# Interface replacements in an antibody Fv designed against TsaE

The target was TsaE, a tRNA threonylcarbamoyladenosine biosynthesis protein from the bacterial candidate phyla.

Target sequence: MPDKRELNKIITNSPEETVGVGKKIASRLKSGDIIYLYGELGSGKTVLVKGICQGLGVKEDVTSSSFVIATEYKGKILVSHIDLYRLDKGDIAELPIDEYILQDGITLIEWADRINNRYKEGLCIKINIIGTNKREFIFENFRD

Starting Fv: VH: QVQLQESGPGLVKPSETLSLTCTVSGFSMAIYGWHWVRQAPGKGLEWLGVIDHEGDTAYNTPFTSRLTISVDTSKNQFSLKLSSVTAADTAVYYCARQSYKYLDHWGQGTLVTVSS VL: EIVLTQSPDFQSVTPKEKVTITCRASQSNSAGVHWYQQKPDQSPKLLIKHSDQLLSGIPSRFSGSGSGTDFTLTINSLEAEDAATYYCQQLYNNRITFGQGTKLEIK

Predicted structure:
């Protein structure tokens, strides 16, 4: 496993590099992990999710759901992918979050700032746009 | 507890529009996809289409010219309109909730008969 | 478009026998299939998700398996209450496809 200090900050110069970061993250994940993704619209959260899913062996296409806020993918283990972008406060209050968090899989939550208090402690990734094709990834709570 | 309940006329004349409403209780519509599925007597399940809380839809290809699915989140309802019906549209119509990639809750279904 | 083909269309079975129902997808994918049970005059009920994951409250005599294009629902030691029609299902490109159904009757 790579040194945990090497995952504190990563910069990418293309969507392809962001997919690569996702694959690197996937190699460090354990069953039951929750990953909280933060970043503005167009920052690359879904591209990173695609990379993570590829690294976990997911073969089907990873896209934002058109009709549900959460999607499951089957790779080496199950992946629950939740996108909170379009939920208002009333919707969030009614969200049965426990139904979407996997104990025997990986849970990925986009727009995690929409949850006032995190349901459970997890791994955090903040994505900043720093140029046309440049993205900055800041990692928190990752183990070595 | 999530409940889905279909309502609407059980008898529709040929060439007219079949109109049904599904009332959702016990849950916000924003989290899930909302589907219509039908079953002709003695036949299998036939998917008609889906709508989300923002009104985006997808329809099964044979129905794209006749089917409209709509949503009214203020009433926790989504609706089906199928135009120009014939006897072939006689079926039990179900509404269903999509969680992930499967339909985890179904209404009881309502029989709609197309007859003169 | 995905086509799901089930086999057999119909089977007359004796209680306590093992029953196997197959579902073949026209395209390989890793999503698996989901299985529904529909008893006479009832709505379909989700039985198994992701090919092999039993829903809470479903008897352990039901199991599922398969990957790629070939999937199986198995009922070990059939009971009379299992007389029903069984459907496999996939969601692909935001569209749902059902298999044509397999009807089980008790002999």
């Amino acid at each position: 496993m790579p040194d945990k200090r090497e995952l504190n900050k990563i910069i990418t110069n293309s969507p392809e590099e962001t997919v690569g970061v996702g694959k690197k993250i996937a190699s460090r994940l354990k069953s039951g992990d929750i990953i909280y993704l933060y970043g503005e619209l167009g920052s690359g959260k879904t591209v990173l999710v695609k990379g993570i899913c590829q690294g976990l062996g997911v073969k089907e296409d990873v896209t934002s759901s058109s009709f549900v806020i959460a999607t499951e993918y089957k790779g080496k283990i199950l992946v629950s992918h939740i996108d909170l972008y379009r939920l208002d406060k009333g919707d969030i209050a009614e969200l049965p979050i426990d139904e979407y968090i996997l104990q025997d899989g990986i849970t990925l939550i986009e727009w995690a700032d929409r949850i006032n208090n995190r349901y459970k402690e997890g791994l955090c990734i903040k994505i900043n746009i720093i140029g046309t094709n440049k993205r900055e990834f800041i990692f928190e709570n990752f183990r070595d | 507890q999530v409940q889905l309940q279909e309502s609407g006329p059980g008898l529709v004349k040929p060439s007219e529009t079949l109109s049904l409403t599904c009332t959702v209780s016990g849950f916000s519509m924003a989290i899930y996809g909302w589907h219509w599925v039908r079953q002709a007597p003695g036949k299998g399940l036939e998917w008609l289409g889906v709508i989300d809380h923002e009104g985006d839809t997808a329809y099964n290809t044979p129905f794209t010219s006749r089917l409209t699915i709509s949503v009214d989140t203020s009433k926790n309802q989504f609706s089906l309109k199928l135009s120009s019906v014939t006897a072939a549209d006689t079926a039990v119509y179900y509404c269903a909730r999509q969680s992930y990639k499967y339909l985890d809750h179904w209404g009881q279904g309502t029989l709609v008969t197309v007859s003169s | 478009e995905i086509v799901l083909t089930q086999s057999p269309d119909f089977q007359s079975v004796t209680p306590k026998e093992k029953v196997t129902i197959t579902c073949r997808a026209s395209q390989s994918n890793s999503a698996g299939v989901h299985w529904y049970q529909q008893k006479p005059d009832q709505s379909p009920k989700l039985l198994i998700k992701h090919s092999d994951q039993l829903l809470s409250g479903i008897p352990s005599r039901f199991s599922g398996s398969g990957s790629g294009t070939d999937f199986t629902l198995t009922i070990n030691s059939l009971e009379a209450e299992d007389a029903a029609t069984y459907y496999c299902q996939q969601l692909y490109n935001n569209r749902i496809t059902f298999g044509q159904g397999t009807k089980l009757e008790i002999k």

The site ran from a largely hydrophobic loop, S66 to I69, into a strand, A70 to K74. Around it lay K59, E60, L78, R86, L87 and a partly helical stretch from D91 to Y100. Fv residues are marked heavy or light, and numbering is sequential along each chain.

All structures and binding outcomes were computed, and none was checked by experiment. Each mutant was built on and compared with the parent sequence, the best design at that point, and its replacements were kept only if it ranked higher.

## 1. Heavy Y32->V and G33->T

The mutant with heavy Y32->V and G33->T was predicted to bind less tightly than the parent sequence. In CDR-H1, Y32 had packed against and hydrogen-bonded to target Y100, while G33 had shared a backbone hydrogen bond with target F67. The mutant could not be placed reliably, and neither replacement could be singled out.

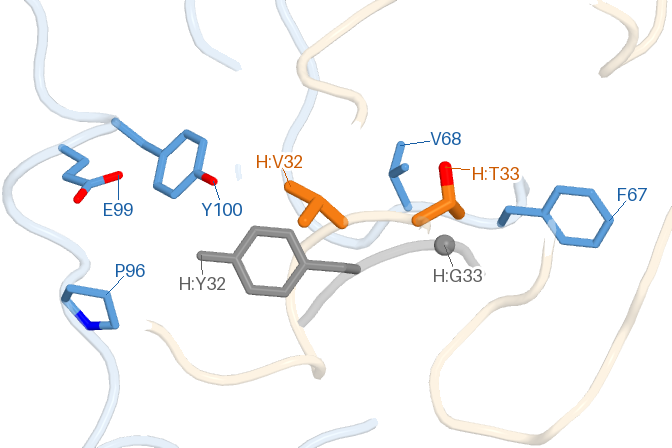
Heavy Y32->V and G33->T near target F67 and Y100, with old side chains gray, new ones orange and target residues blue. Throughout, dashed lines are the polar contacts of just the one model drawn; the text goes by what most predictions agree on, which may be fewer bonds.

## 2. Light H50->A

With light H50->A, predicted binding fell. The CDR-L2 histidine had rested against target E72 and hydrogen-bonded to it. Alanine cannot supply that bond, which may explain the loss, although the mutant's placement was uncertain.

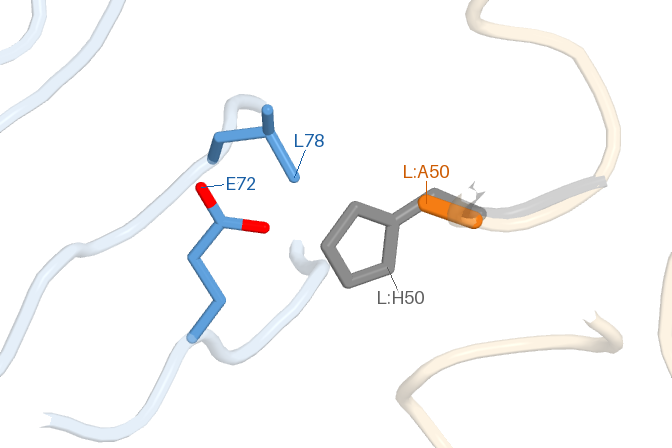
Light H50->A, laid onto the pose of the parent sequence, near target E72 and L78.

## 3. Heavy S28->K and G33->W

Heavy S28->K with G33->W seemed to hurt predicted binding. In CDR-H1, S28 had contacted target E94 and G33 had bonded to the backbone of target F67. Tryptophan may have crowded that close approach, but no dependable complex emerged and the lysine's share was unknown.

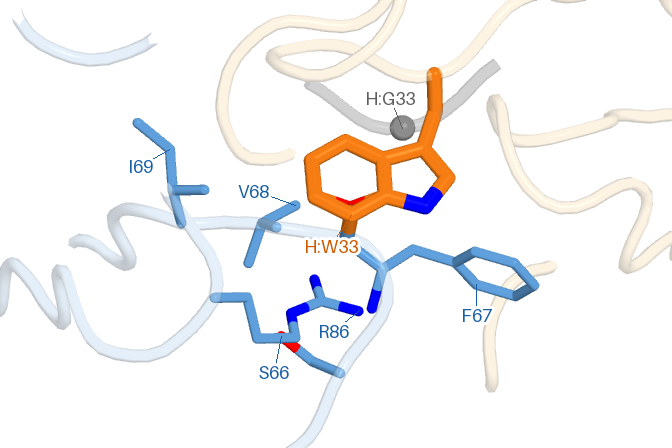
Heavy G33->W near target S66 to I69 and R86.

## 4. Heavy E54->Q

The heavy E54->Q mutant was expected to bind more weakly than the parent sequence. Glutamine removed the charge behind a CDR-H2 salt bridge to target R86. The resulting model was too uncertain to show whether that accounted for the decline.

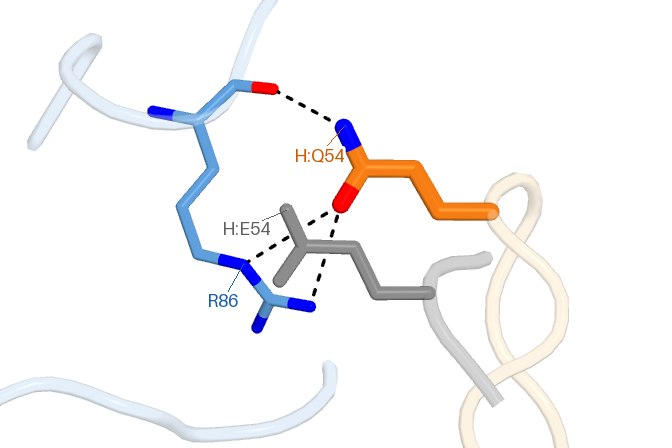
Heavy E54->Q beside target R86.

## 5. Heavy I31->A and D52->N

With heavy I31->A and D52->N, predicted binding rose, and both were carried forward. In CDR-H1, A31 kept the backbone bond and packing with target I69 but gave up target L95, P96 and Y100. In CDR-H2, N52 lay against target F67 as aspartate had, while light N94 lost its bond to target S66. A neutral amide may suit the aromatic neighbor better than a charge, but the contacts alone did not explain the gain.

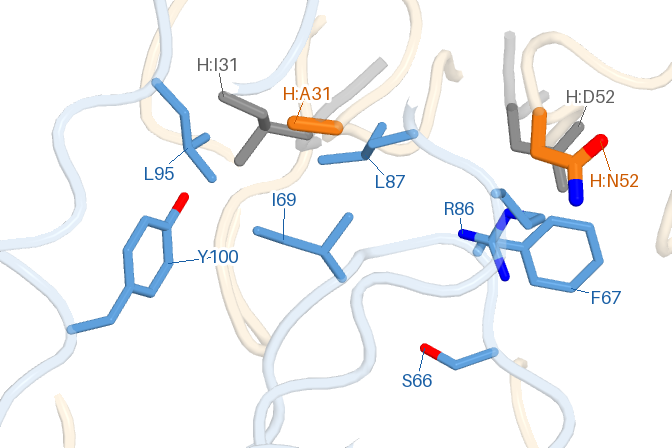
Heavy I31->A and D52->N near target S66, F67, I69, L95 and Y100.

## 6. Light S30->A

Light S30->A seemed to do little to predicted binding. The CDR-L1 serine had touched target K59, and alanine touched both K59 and E60, suggesting that the hydroxyl was dispensable.

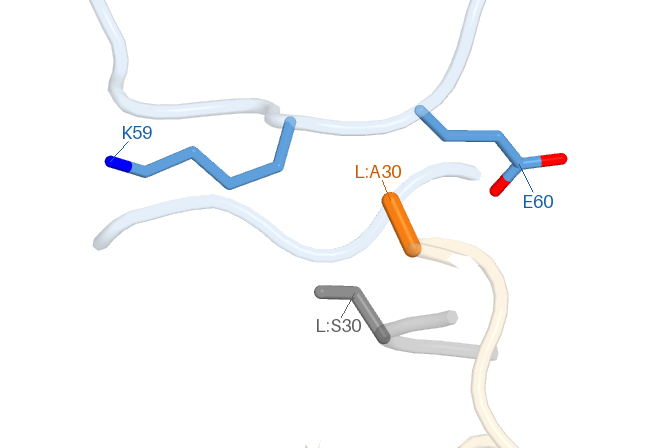
Light S30->A beside target K59 and E60.

## 7. Heavy G33->A and N52->I

The mutant with heavy G33->A and N52->I was predicted to bind about as tightly as the parent sequence. Heavy positions 33 and 31 lost their backbone bonds to target F67 and I69, while the heavy A31 backbone gained a bond to target Y100. Heavy I52 still met target F67, where heavy D56 replaced heavy A58 as a contact. Gains and losses may have balanced.

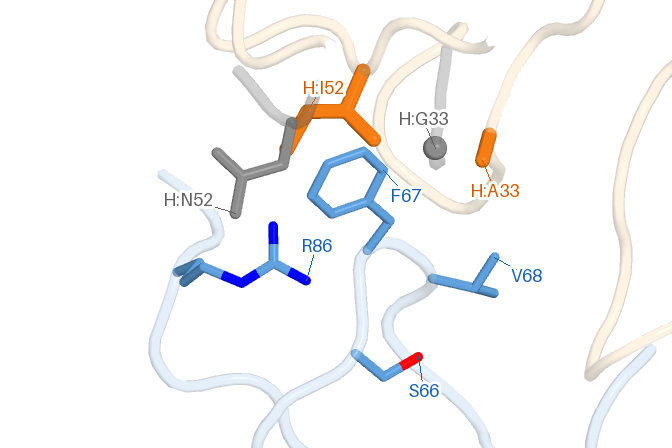
Heavy G33->A and N52->I near target S66, F67, V68 and R86.

## 8. Heavy S28->L

With heavy S28->L, computed binding improved, and the leucine was kept. Serine had only grazed target E94, whereas leucine reached target D91 and L95. The longer nonpolar side chain probably helped by covering more of the partly helical stretch.

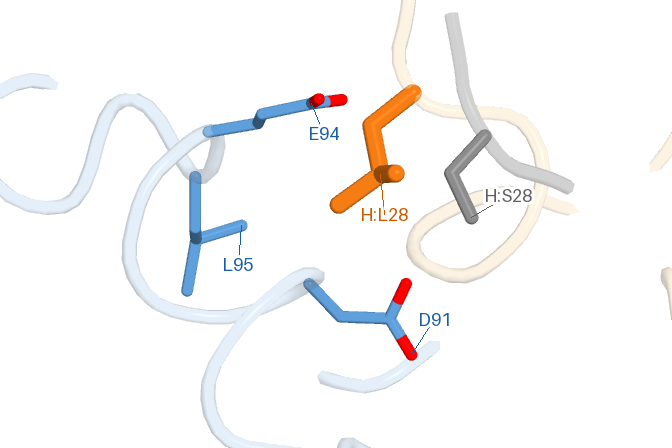
Heavy S28->L near target D91, E94 and L95.

## 9. Heavy A31->I

Heavy A31->I appeared to leave predicted binding about the same, so alanine stayed. Isoleucine retained the interactions with target I69 and added target L87, L95, P96 and Y100, but heavy L28 lost target L95. The two side chains may have competed for one surface. This result also pointed tentatively to heavy D52->N as the useful replacement in mutant 5.

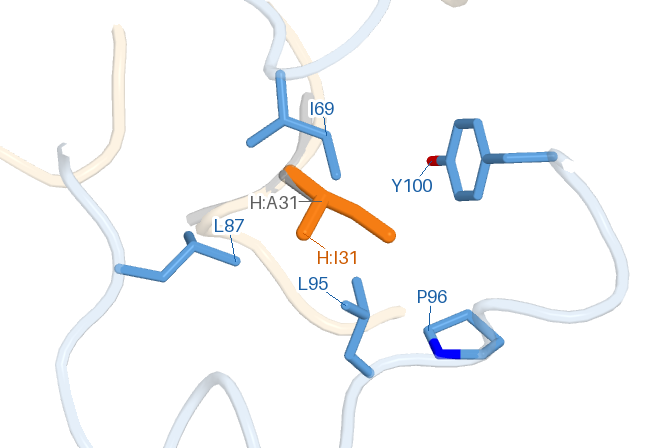
Heavy A31->I among target I69, L87, L95, P96 and Y100.

## 10. Heavy Y32->M and Y102->H

The mutant with heavy Y32->M and Y102->H was modelled as binding less tightly than the parent sequence. Methionine touched target Y100 without tyrosine's hydrogen bond, and H102 in CDR-H3 scarcely reached target E72, to which Y102 had bonded. Heavy L28 also lost its packing, and heavy G33 its backbone bond. Any of these losses could have contributed.

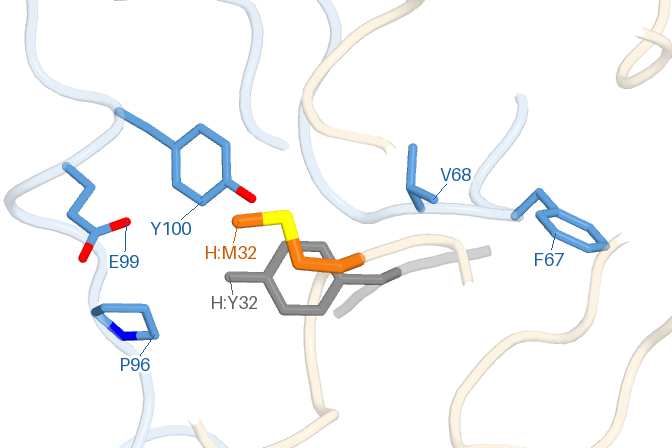
Heavy Y32->M near target P96, E99 and Y100.

## 11. Heavy Y100->S

With heavy Y100->S, predicted binding rose sharply, and the serine entered the parent sequence. The CDR-H3 tyrosine had lain across target A70, T71, E72 and Y100. Serine still touched target T71 and E72, and it hydrogen-bonded to the E72 backbone while its own backbone bonded to that of target A70. Heavy Y102 also gained packing against target E72. Removing the ring probably let the loop settle against the strand's exposed backbone.

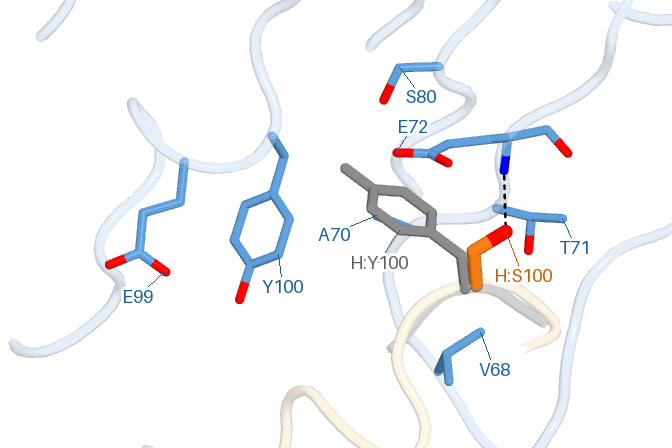
Heavy Y100->S near target A70, T71, E72 and Y100.

## 12. Heavy V50->W

Heavy V50->W seemed to hurt predicted binding severely. Both side chains at this CDR-H2 position contacted target F67, and heavy A30 lost target D91. These modest contact changes did not explain so large a drop, though the indole may have been too bulky for the space.

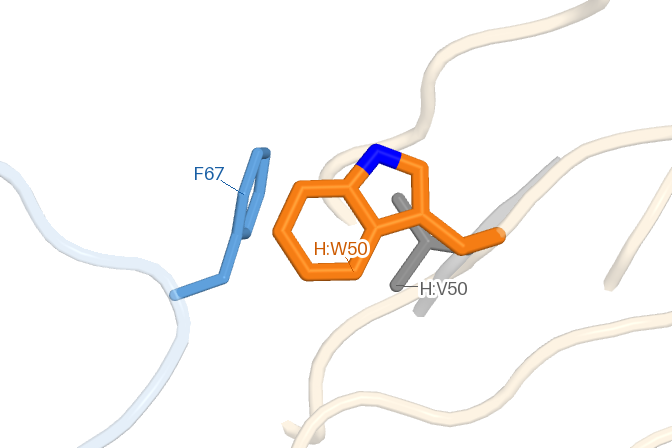
Heavy V50->W beside target F67.

## 13. Heavy E54->K

The heavy E54->K mutant was expected to bind about as tightly as the parent sequence. The salt bridge to target R86 disappeared, and lysine hardly met the arginine. Tolerance of this charge reversal suggested that the bridge mattered little here, despite the decline with glutamine in the starting design.

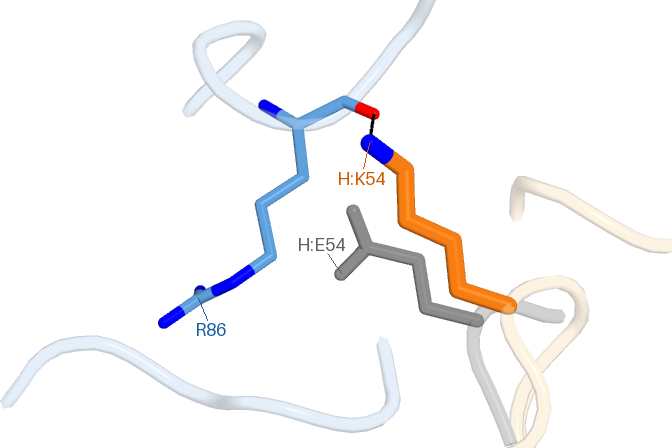
Heavy E54->K beside target R86.

## 14. Heavy S100->H and light H50->E

With heavy S100->H and light H50->E, computed binding fell steeply. Heavy H100 still bonded to the backbone of target A70 and E72, but the backbone-to-backbone pairing with A70 was gone. Light E50 put a negative charge beside target E72 in place of a hydrogen bond. Repulsion and added bulk were both plausible causes and could not be separated.

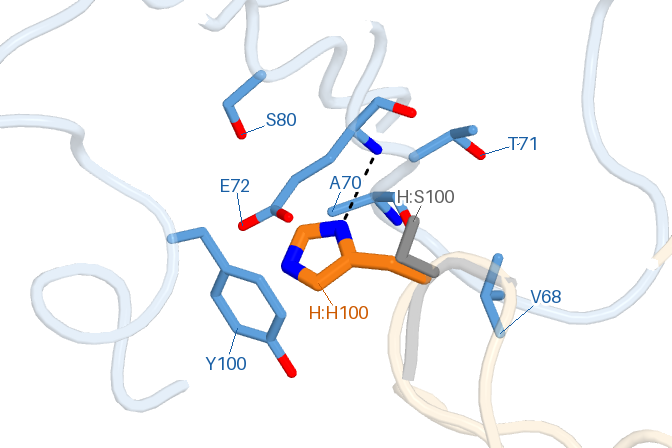
Heavy S100->H near target A70, T71 and E72.

## 15. Heavy E54->W and Q98->L

Heavy E54->W with Q98->L seemed to make little difference to predicted binding. Tryptophan traded the salt bridge for packing against target R86 and L87, and the CDR-H3 leucine touched target V68 as glutamine had. Heavy K101 gained target Y73, while heavy S100 lost its backbone bond to target A70. New packing may have offset the lost polar interactions.

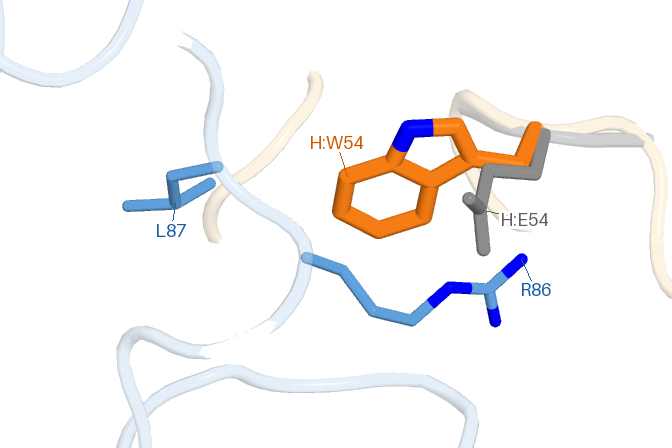
Heavy E54->W beside target R86 and L87.

## 16. Heavy A30->V and A58->Y

The mutant with heavy A30->V and A58->Y was predicted to bind less tightly than the parent sequence. In CDR-H1, position 30 shifted from target D91 to L87, and L28 lost target L95. In CDR-H2, tyrosine leaned on target F67, which alanine had only brushed. Disturbance of CDR-H1 may have outweighed the added packing, but neither replacement was tested alone.

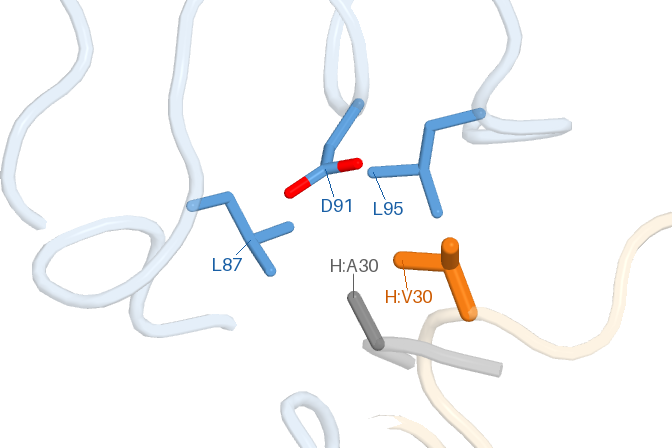
Heavy A30->V near target L87, D91 and L95.

## Final design and interface preferences

Mutant 11 was the best design, with far better predicted binding than the start. It carried heavy S28->L, I31->A, D52->N and Y100->S, and an unchanged light chain.

Final Fv: VH: QVQLQESGPGLVKPSETLSLTCTVSGFLMAAYGWHWVRQAPGKGLEWLGVINHEGDTAYNTPFTSRLTISVDTSKNQFSLKLSSVTAADTAVYYCARQSSKYLDHWGQGTLVTVSS VL: EIVLTQSPDFQSVTPKEKVTITCRASQSNSAGVHWYQQKPDQSPKLLIKHSDQLLSGIPSRFSGSGSGTDFTLTINSLEAEDAATYYCQQLYNNRITFGQGTKLEIK

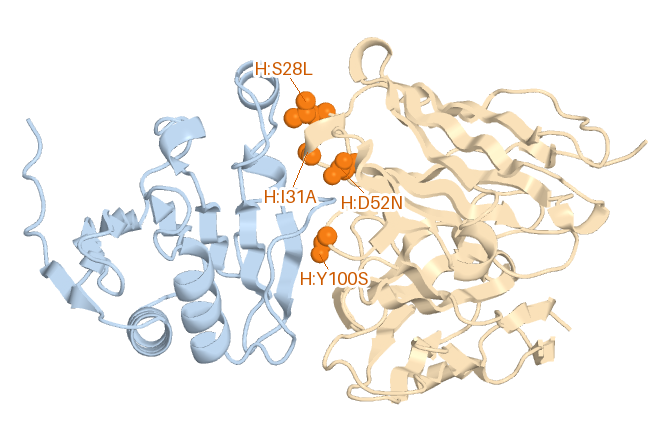
The whole final complex, with the target pale blue, the Fv pale orange and side chains that differ from the start as orange spheres.

Along target A70 to E72, the predictions most clearly favored a small polar residue, serine, at heavy 100, bonded to the strand's backbone. They also favored hydrogen-bond donors facing target E72, namely light H50 and, less certainly, heavy Y102. Salt bridges from light K49, light D52 and heavy K101 to target E72, K74 and E60, respectively, surrounded this region but were not varied.

At target F67, the predictions favored a compact hydrophobic residue at heavy 50 and probably a neutral one at heavy 52, where asparagine also bonded to the backbone of target S66 in the final model. Heavy A31 and G33 held this loop through backbone bonds. The partly helical stretch suited leucine at heavy 28 and, on paired evidence only, a hydrogen-bonding tyrosine at heavy 32. Heavy 31 and light 30 were more permissive, as was heavy 54 in the improved background.

The predictions argued against tryptophan at heavy 50, tyrosine at heavy 100 and loss of light H50. Paired replacements also cast doubt on an acid facing target E72, side chains larger than alanine at heavy 33, and enlarging heavy 30 and 58 together.